# Design review: a minibinder against a DUF5680 domain-containing protein

The starting design is a 64-residue, three-helix minibinder, and all three helices touch its target, a DUF5680 domain-containing protein from the Parcubacteria group. The structures and binding effects described here are plausible, but all are computed rather than measured.

Target sequence: MEFVIEERNKIKAFFFKSMLNGWASNYKKIKISRMPNYKAIQFTEGNLYSLDNYCVSSGSKKSAGTTTIWEDGIVQWIMFFGGFYKKEVISFLKEALMKNYQQGIFLGGRGPEFYRNSSLIYENKVTKNEFEDFDGREEIKDANSGKILGYHKYSGMSLY

Starting design: QEELTEEERFQRAHKQFMEGYEEALKAGGEDFSKMFSEAFNKFVEALASSDGEDIDDVYYFFFH

The predicted pose of the binder on its target:
């Protein structure tokens, strides 16, 4: 129905705004005392609210978490993710993600299918790519050796 | 001179990062990734200074 498509598009647009602007929000206002090692990043626009809630293991530096979107306090959408990236490739990871976020291109909520510079290759293999039901895996590799320098697994779904 | 709130410091750092990103886009080509990395690293440094966090740990905030 037209209303459902318009609602989906509104939430999808908000997802991209939250990914681009989430660091403008003061995440210190969100403390979840019973979830040690978790951090939270929030973003609000009108009646829409997003929360990135994730942990980072101090030993392994692996990370896992969720991005959740509410409308008027009712949960609408969720994405699950987890993985690991070597610190030295995180700038390149952000570079790749920005390509899609700035253009509003949804590929599992991550970066382009393929992106590279002189030393690094980013690949994003999406197995399902509906905003309401998606699943995939991304990797960063050394462009010369092919050594995997990090990965991220993800899936998500509408909850309405 | 007015002391900046934590939120104002984050907003300033984010704005500076987006400006650096725009400059990297204008340069394009082989310079893009270098300029992006420079802007991103400055953003991470600003966040670490503001939060009192270890700089290395702040990089790991950007997995998603």
């Amino acid at each position: 129905m037209e209303f459902v498509i318009e609602e989906r598009n509104k939430i999808k647009a908000f997802f991209f705004k939250s990914m681009l602007n989430g660091w403008a929000s003061n995440y210190k206002k969100i403390k979840i005392s019973r979830m040690p090692n978790y951090k939270a990043i929030q973003f609000t626009e009108g009646n829409l609210y997003s929360l990135d809630n994730y942990c980072v293991s101090s030993g392994s530096k692996k990370s896992a978490g969720t991005t959740t979107i509410w409308e008027d306090g009712i949960v609408q959408w969720i994405m699950f993710f987890g993985g690991f990236y070597k610190k030295e490739v995180i700038s390149f990871l952000k570079e790749a993600l920005m390509k899609n976020y700035q253009q509003g291109i949804f590929l599992g909520g991550r970066g382009p299918e393929f992106y590279r510079n002189s030393s690094l290759i980013y690949e994003n293999k999406v197995t399902k790519n509906e905003f309401e039901d998606f699943d995939g895996r991304e990797e960063i590799k050394d462009a010369n050796s092919g050594k995997i320098l990090g990965y991220h697994k993800y899936s998500g779904m509408s909850l309405y | 001179q007015e002391e900046l709130t934590e939120e104002e410091r984050f907003q300033r750092a984010h704005k500076q990062f987006m400006e650096g990103y725009e400059e990297a886009l204008k340069a394009g080509g082989e310079d893009f990734s270098k300029m992006f990395s420079e802007a991103f690293n400055k953003f991470v440094e600003a966040l670490a200074s503001s939060d009192g966090e270890d700089i290395d740990d702040v990089y790991y905030f950007f997995f998603h």

Binder helices 1 and 2 lie against a helical face of the target. Binder M18 and Y21 rest on target M98, while binder F32, F36 and F40 together cover target I90, S91, K94, E95 and M98. Target W23 is surrounded by binder F43, L47, F61 and F62. At the end of helix 3, binder F63 and H64 reach the target's strands. Salt bridges join binder E53 to target K39 and binder D56 to target K87.

## The M98 patch and the binder's C-terminal end

The mutant E6D/Y21R/E53H ranks worse than the starting design, which remains the running best. It cannot be placed reliably on the target, so its contacts are unknown. Beforehand, binder Y21 lies against target M98 and Q102, binder E53 pairs with target K39, and binder E6 has no consistent partner. Putting a charge beside the methionine or removing the acid beside the lysine could each be costly, but their effects cannot be separated here.

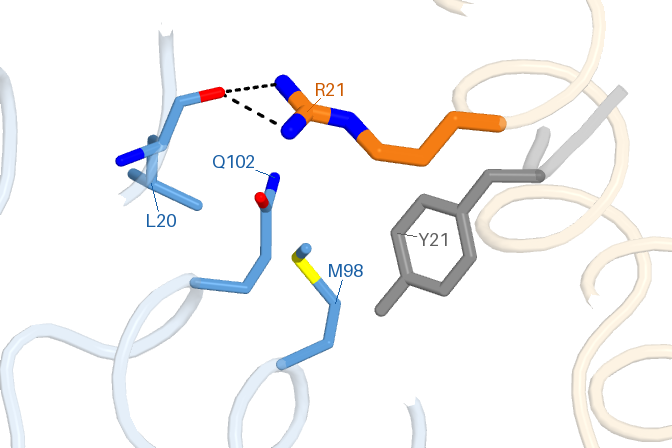
Binder edit Y21R, with the old side chain in gray, the new one in orange, and target L20, M98 and Q102 in blue. Dashes in these pictures mark polar contacts in a single prediction; only those that persist from model to model count as bonds in the text.

H64I ranks about level with the starting design and is not kept. Isoleucine touches the same target residues as histidine, D52, Y54 and F81, and binder F10 and H14 pick up contact with target W23. The site appears to accept a branched hydrocarbon about as readily as an imidazole ring.

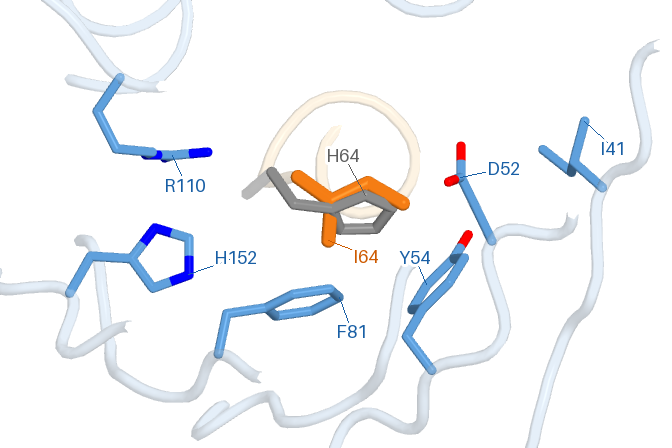
Binder edit H64I among target D52, Y54, F81, R110 and H152.

For E7N/Y59W/F63W the predicted effect is negative, and the edits are dropped. Binder W59 extends beyond target K87 to I90 and S91. Binder W63 keeps its backbone hydrogen bonds but leaves target I90 to lie against G82, G83 and H152. Binder D56 stops packing against target K87, and binder position 7 stays peripheral. The larger rings may fit awkwardly despite touching more of the target, though neither is tested alone.

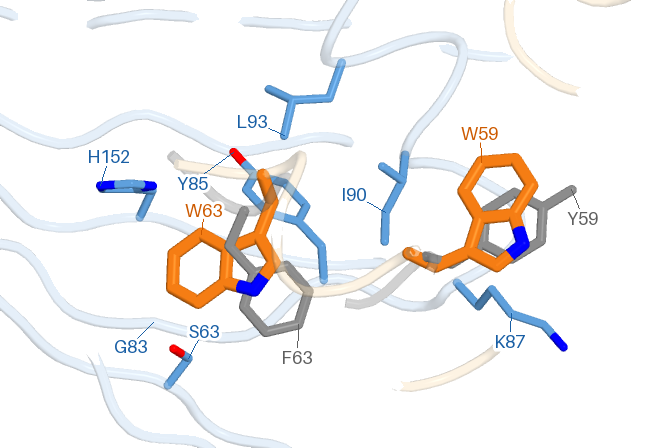
Binder edits F63W and Y59W near target S63, G83, Y85, K87, I90 and H152.

## Around target W23, K29 and K39

F61M scores above the starting design and becomes the running best. The phenylalanine sits against target W23 and K39, whereas the methionine contacts target I41. A flexible, unbranched hydrophobic chain plausibly settles against this strand more easily than a rigid ring does.

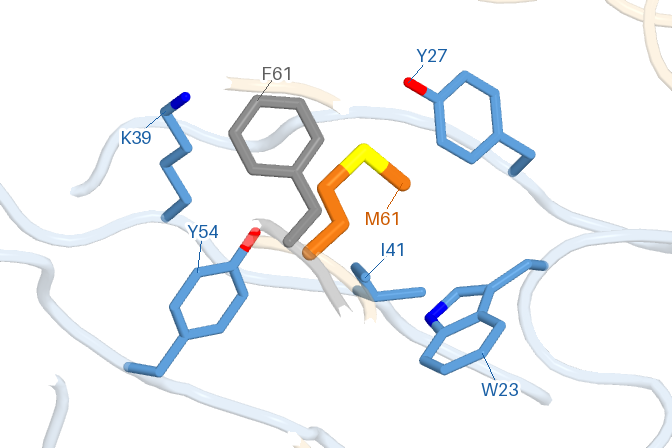
Binder edit F61M with target W23, Y27, K39, I41 and Y54.

Adding D51S has a positive predicted effect, and the edit is carried forward with F61M. The aspartate, at the end of binder helix 2, only grazes target K29, and the serine has no lasting partner. The gains lie elsewhere: the salt bridge from binder E53 to target K39, seen at the start, reappears, and binder M61 adds target W23 and Y54. The benefit is probably indirect, perhaps through better seating of the following loop and helix.

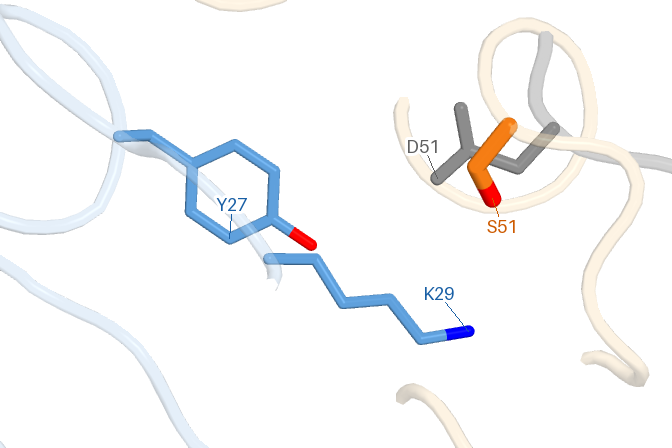
Binder edit D51S beside target Y27 and K29.

K26A/E53D/F62L scores below the running best and is set aside. Binder E53 bridges to target K29 and K39, but the shorter aspartate reaches only K29. Binder L62 stays on target W23 and trades packing against target K94 for a backbone hydrogen bond. Binder F63 shifts from target S63 toward L93 and H152, while binder position 26 stays out of contact. Losing the ring at 62 may contribute, although no edit is isolated.

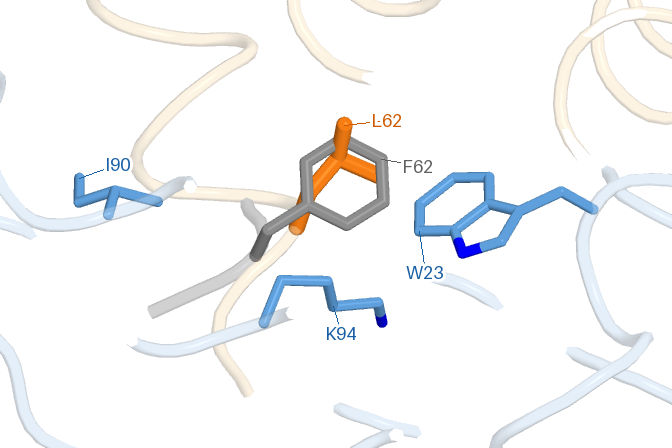
Binder edit F62L with target W23, I90 and K94.

## The target's strands and the flanks of the interface

Q16N/S33H/F63Q ranks better, and all three edits join the running best. Binder H33 keeps the serine's hydrogen bond to target E95 and also lies against target E95 and N117. Where binder F63 rests on target S63 and Y85, glutamine hydrogen-bonds to the backbone of target K61 and Y85 and touches I90. Its own backbone bond to target R110 survives.

Binder position 16 has no regular target contact before or after. Elsewhere, binder H14 gains target W23 and binder F17 gains target M98, while binder S37 and Y59 let go of target S91 and I90, respectively. An amide satisfying exposed backbone groups is an attractive explanation, but the credit belongs to the set.

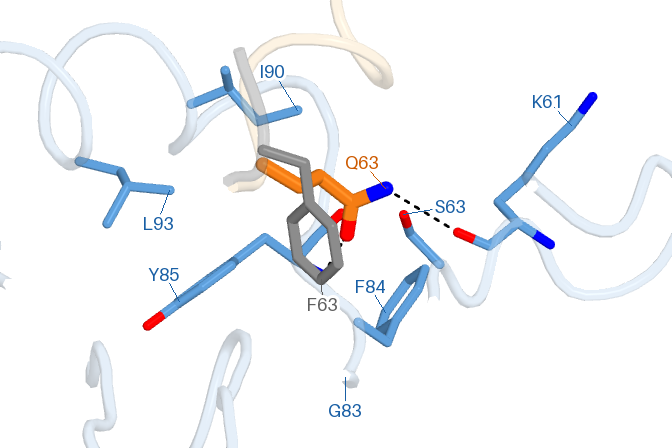
Binder edit F63Q among target K61, S63, Y85 and I90.

With Y60Q the ranking hardly moves, so the tyrosine stays. Its ring lies against target K61, K87 and I90, whereas glutamine only brushes that area. Binder Y59 picks up target I90 and binder H64 gains a backbone bond to target R110, though binder H14 and D56 lose some packing. Neighbors may be making up for the missing ring.

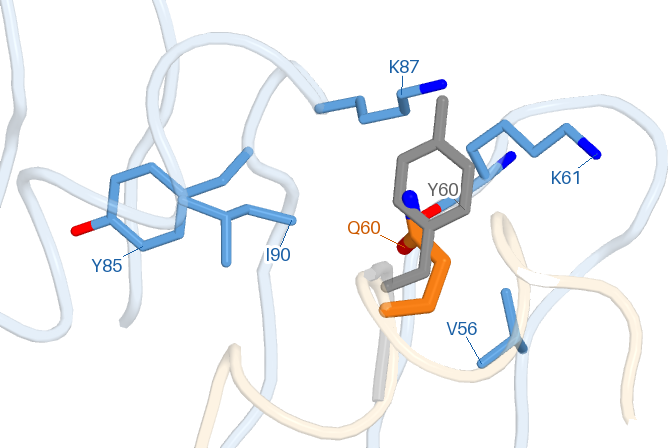
Binder edit Y60Q with target V56, K61, Y85, K87 and I90.

The predicted effect of Q11A/H14R/S37N is roughly neutral, and the running best is unchanged. Binder R14 still covers target W23 and A24, but hydrogen-bonds to target N21 instead of the L20 backbone. Binder N37 adds a hydrogen bond to target S91, and binder A11 gives up a faint contact with target A24. Such polar bonds may gain little over bonds to water.

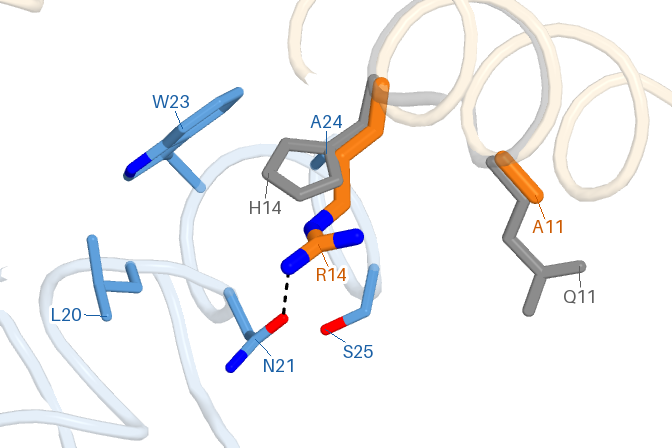
Binder edits H14R and Q11A beside target L20, N21, W23 and A24.

## Along binder helix 2

F32I/F36L/F40W ranks far worse than the running best and is discarded. No dependable bound arrangement emerges. The three original phenylalanines cover the target helix from I90 to M98, where flat rings can lie against hydrophobic side chains and the carbon stems of K94 and E95. Shrinking two and enlarging the third probably spoils that fit, though this mutant cannot show which change matters most.

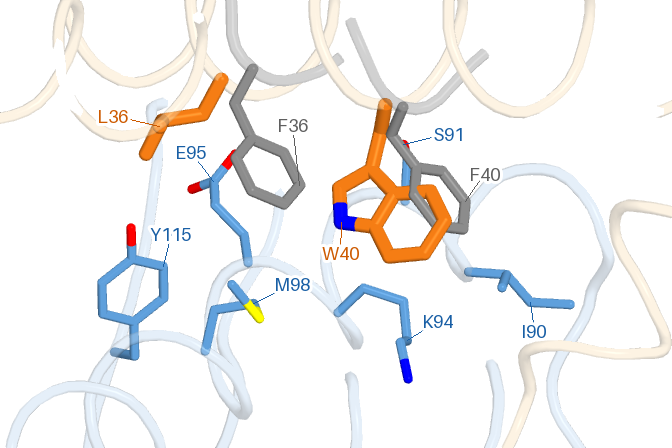
Binder edits F40W and F36L with target I90, S91, K94, E95 and M98.

E30D/F40R/L47M has a strongly negative predicted effect and is not adopted. Its position on the target is also uncertain. In the running best, binder E30 only skims target S118, and binder L47 no longer holds a consistent contact, but binder F40 sits on target I90, S91 and K94. F40R is therefore the likeliest cause, since it puts a positive charge beside an isoleucine and a lysine, but that remains an inference.

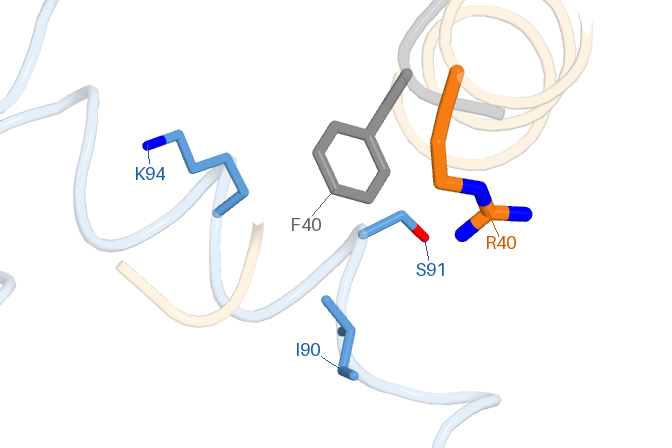
Binder edit F40R with target I90, S91 and K94.

L47W scores about even with the running best, and leucine is retained. The tryptophan reaches target W23 and Y27, but binder F10 loses its own contact with Y27. Among other shifts, binder E53 exchanges target K39 for K28. The new aromatic packing seems to redistribute contacts without a net gain.

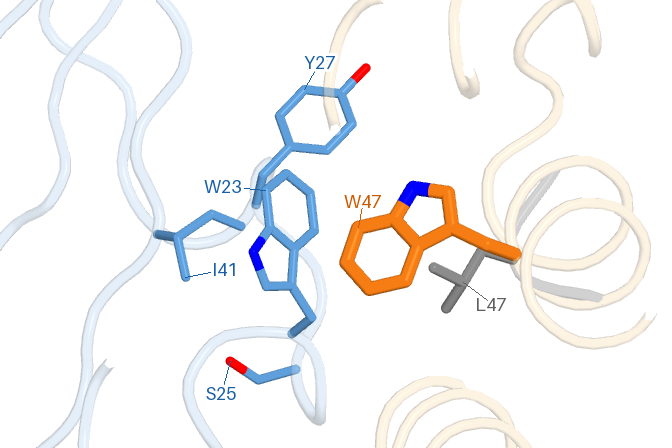
Binder edit L47W near target W23, S25, Y27 and I41.

## The target's sheet and helical face

H64N leaves the ranking essentially unchanged and is not carried forward. Asparagine preserves the histidine's contacts with target Y54 and F81, adding a hydrogen bond to target S63 and a backbone bond to target R110. Together with H64I, this suggests that the binder's last position tolerates both polar and nonpolar side chains.

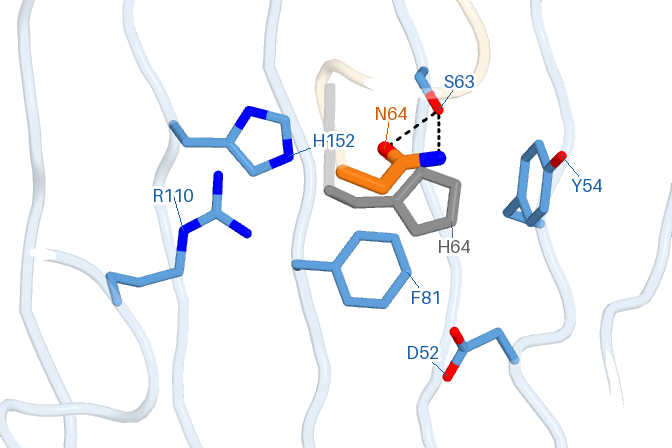
Binder edit H64N among target Y54, S63, F81 and R110.

On its own, F36L scores far below the running best, so the phenylalanine stays. The ring spans target K94, E95 and M98, while leucine holds only E95. Binder F17 also loses target M98, and binder D56 no longer packs against target K87. Hydrophobicity alone appears insufficient here, and the ring's reach and flat face probably matter. This edit could account for much of the drop with F32I/F36L/F40W, without clearing the other two.

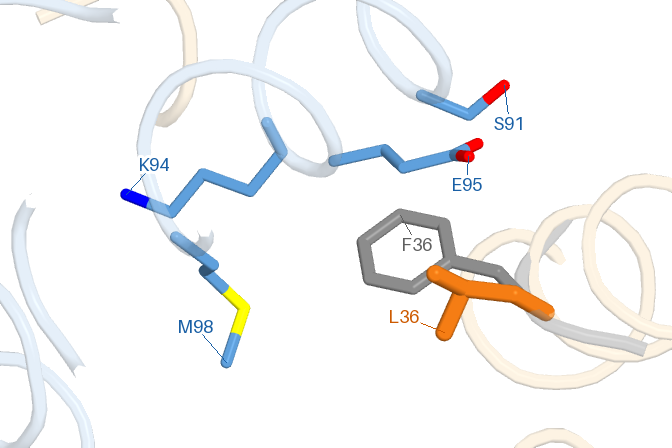
Binder edit F36L against target S91, K94, E95 and M98.

Y60R ranks alongside the running best and is not taken up. Arginine leaves the tyrosine's partners, target K61, K87 and I90, to lie against target V56 and S63 and hydrogen-bond to the backbone of target S60. As with Y60Q, binder Y59 takes over contact with target I90, which may explain why both replacements are tolerated.

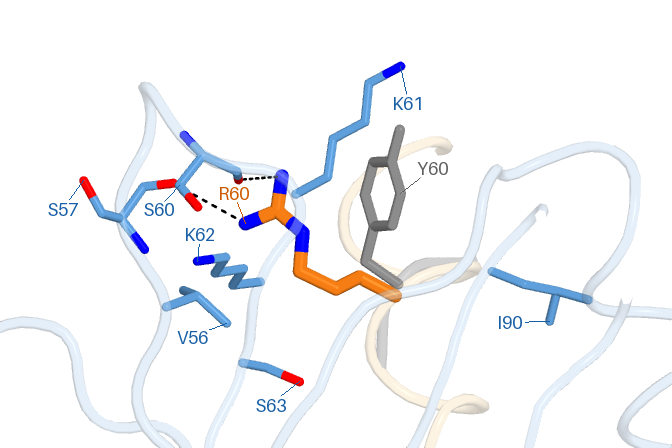
Binder edit Y60R with target V56, S60, K61, S63 and I90.

## The target's Y27 loop and I90 patch

The predicted effect of L47G is negative, and the running best stands. Leucine has no persistent target contact here, and glycine only grazes target Y27, so the contacts do not explain the result. Glycine may destabilize binder helix 2 or leave a gap within the binder, which would fit the tolerance for tryptophan at this position.

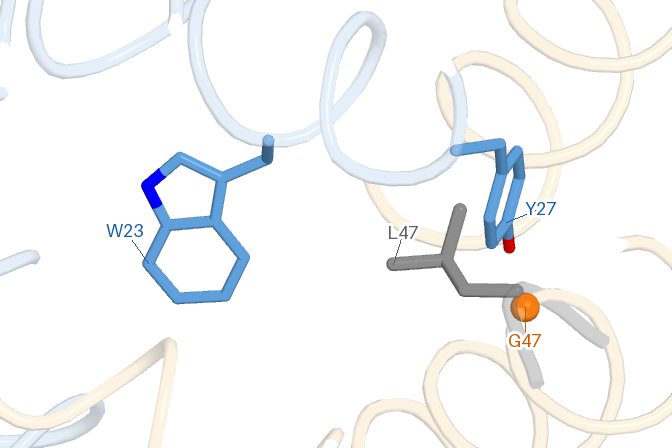
Binder edit L47G near target W23 and Y27.

F10V/Q11L/E53D scores much the same as the running best and is left out. Binder V10 keeps the phenylalanine's contact with target Y27, and binder L11 sits more fully on target A24 than glutamine does. Binder D53 again pairs with target K29 but not K39. Either the K39 bridge is dispensable, or the helix 1 edits offset its loss.

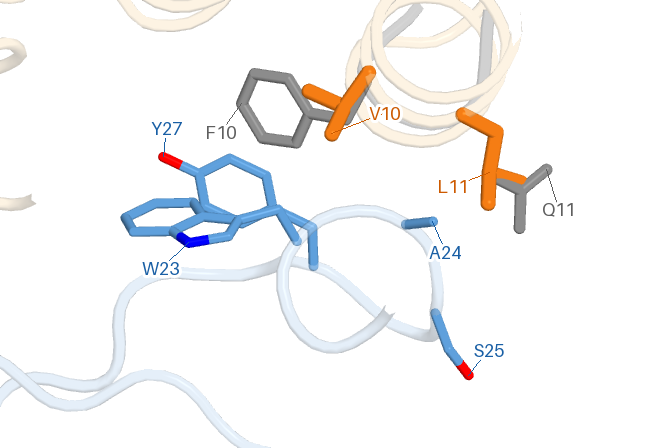
Binder edits F10V and Q11L beside target W23, A24, S25 and Y27.

M18T/F40I/Y59F ranks far worse and is dropped. The modelled complex is too uncertain for its contacts to be read. Before the edits, binder M18 touches target M98, binder F40 covers target I90, S91 and K94, and binder Y59 rests on target K87. Threonine and isoleucine are shorter, beta-branched replacements, so they may loosen the packing at both ends of the target's helical face. No single edit can be assigned the loss.

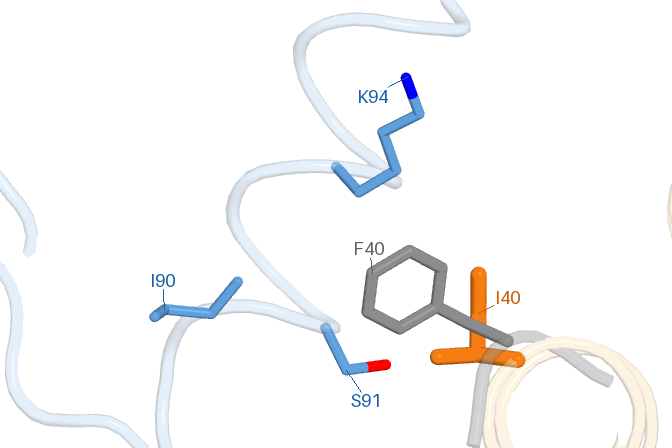
Binder edit F40I, overlaid on the earlier design's pose, with target I90, S91 and K94.

## The whole interface

The best design overall carries Q16N/S33H/D51S/F61M/F63Q. It ranks far better than the starting design, and its interface is predicted with confidence.

Final design: QEELTEEERFQRAHKNFMEGYEEALKAGGEDFHKMFSEAFNKFVEALASSSGEDIDDVYYMFQH

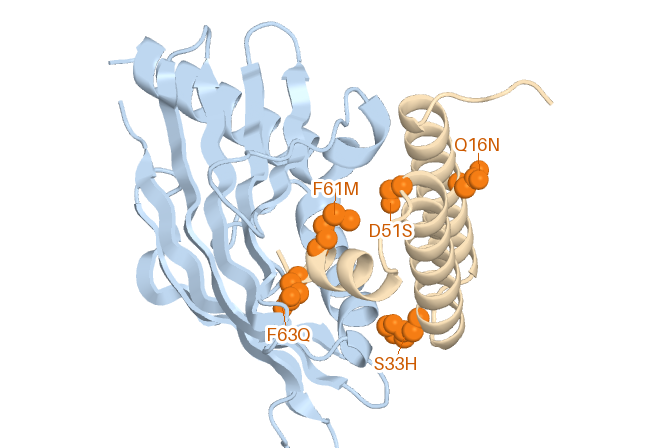
The final complex, with the target in pale blue, the binder in pale orange, and side chains that differ from the start as orange spheres.

The predictions favor a broad aromatic surface against the target helix from I90 to M98. Binder F36 has the clearest support, since even leucine is strongly disfavored there. Binder F40 also looks worth preserving: every mutant that replaces it ranks far worse, though always with other edits present. Binder F17, M18 and Y21 complete the hydrophobic cover of target M98, and binder F32 lies on target E95.

Near target W23, I41 and Y54, the predictions prefer flexible methionine to phenylalanine at binder position 61, with binder F43 and F62 still covering the tryptophan. They also prefer serine to aspartate at binder position 51. Histidine at binder position 33, facing target E95, and glutamine at binder position 63, facing the target's backbone, are favored as a set with Q16N. Binder positions 60 and 64 accept different side chains with little predicted change.

The binder changes to avoid, on these predictions, are resizing or charging the residues that cover the target's helical face, placing tryptophans at 59 and 63 together, and putting glycine at 47. Extra contacts at the margins often leave the ranking unchanged, so keeping the fit of binder F36 and F40 comes first.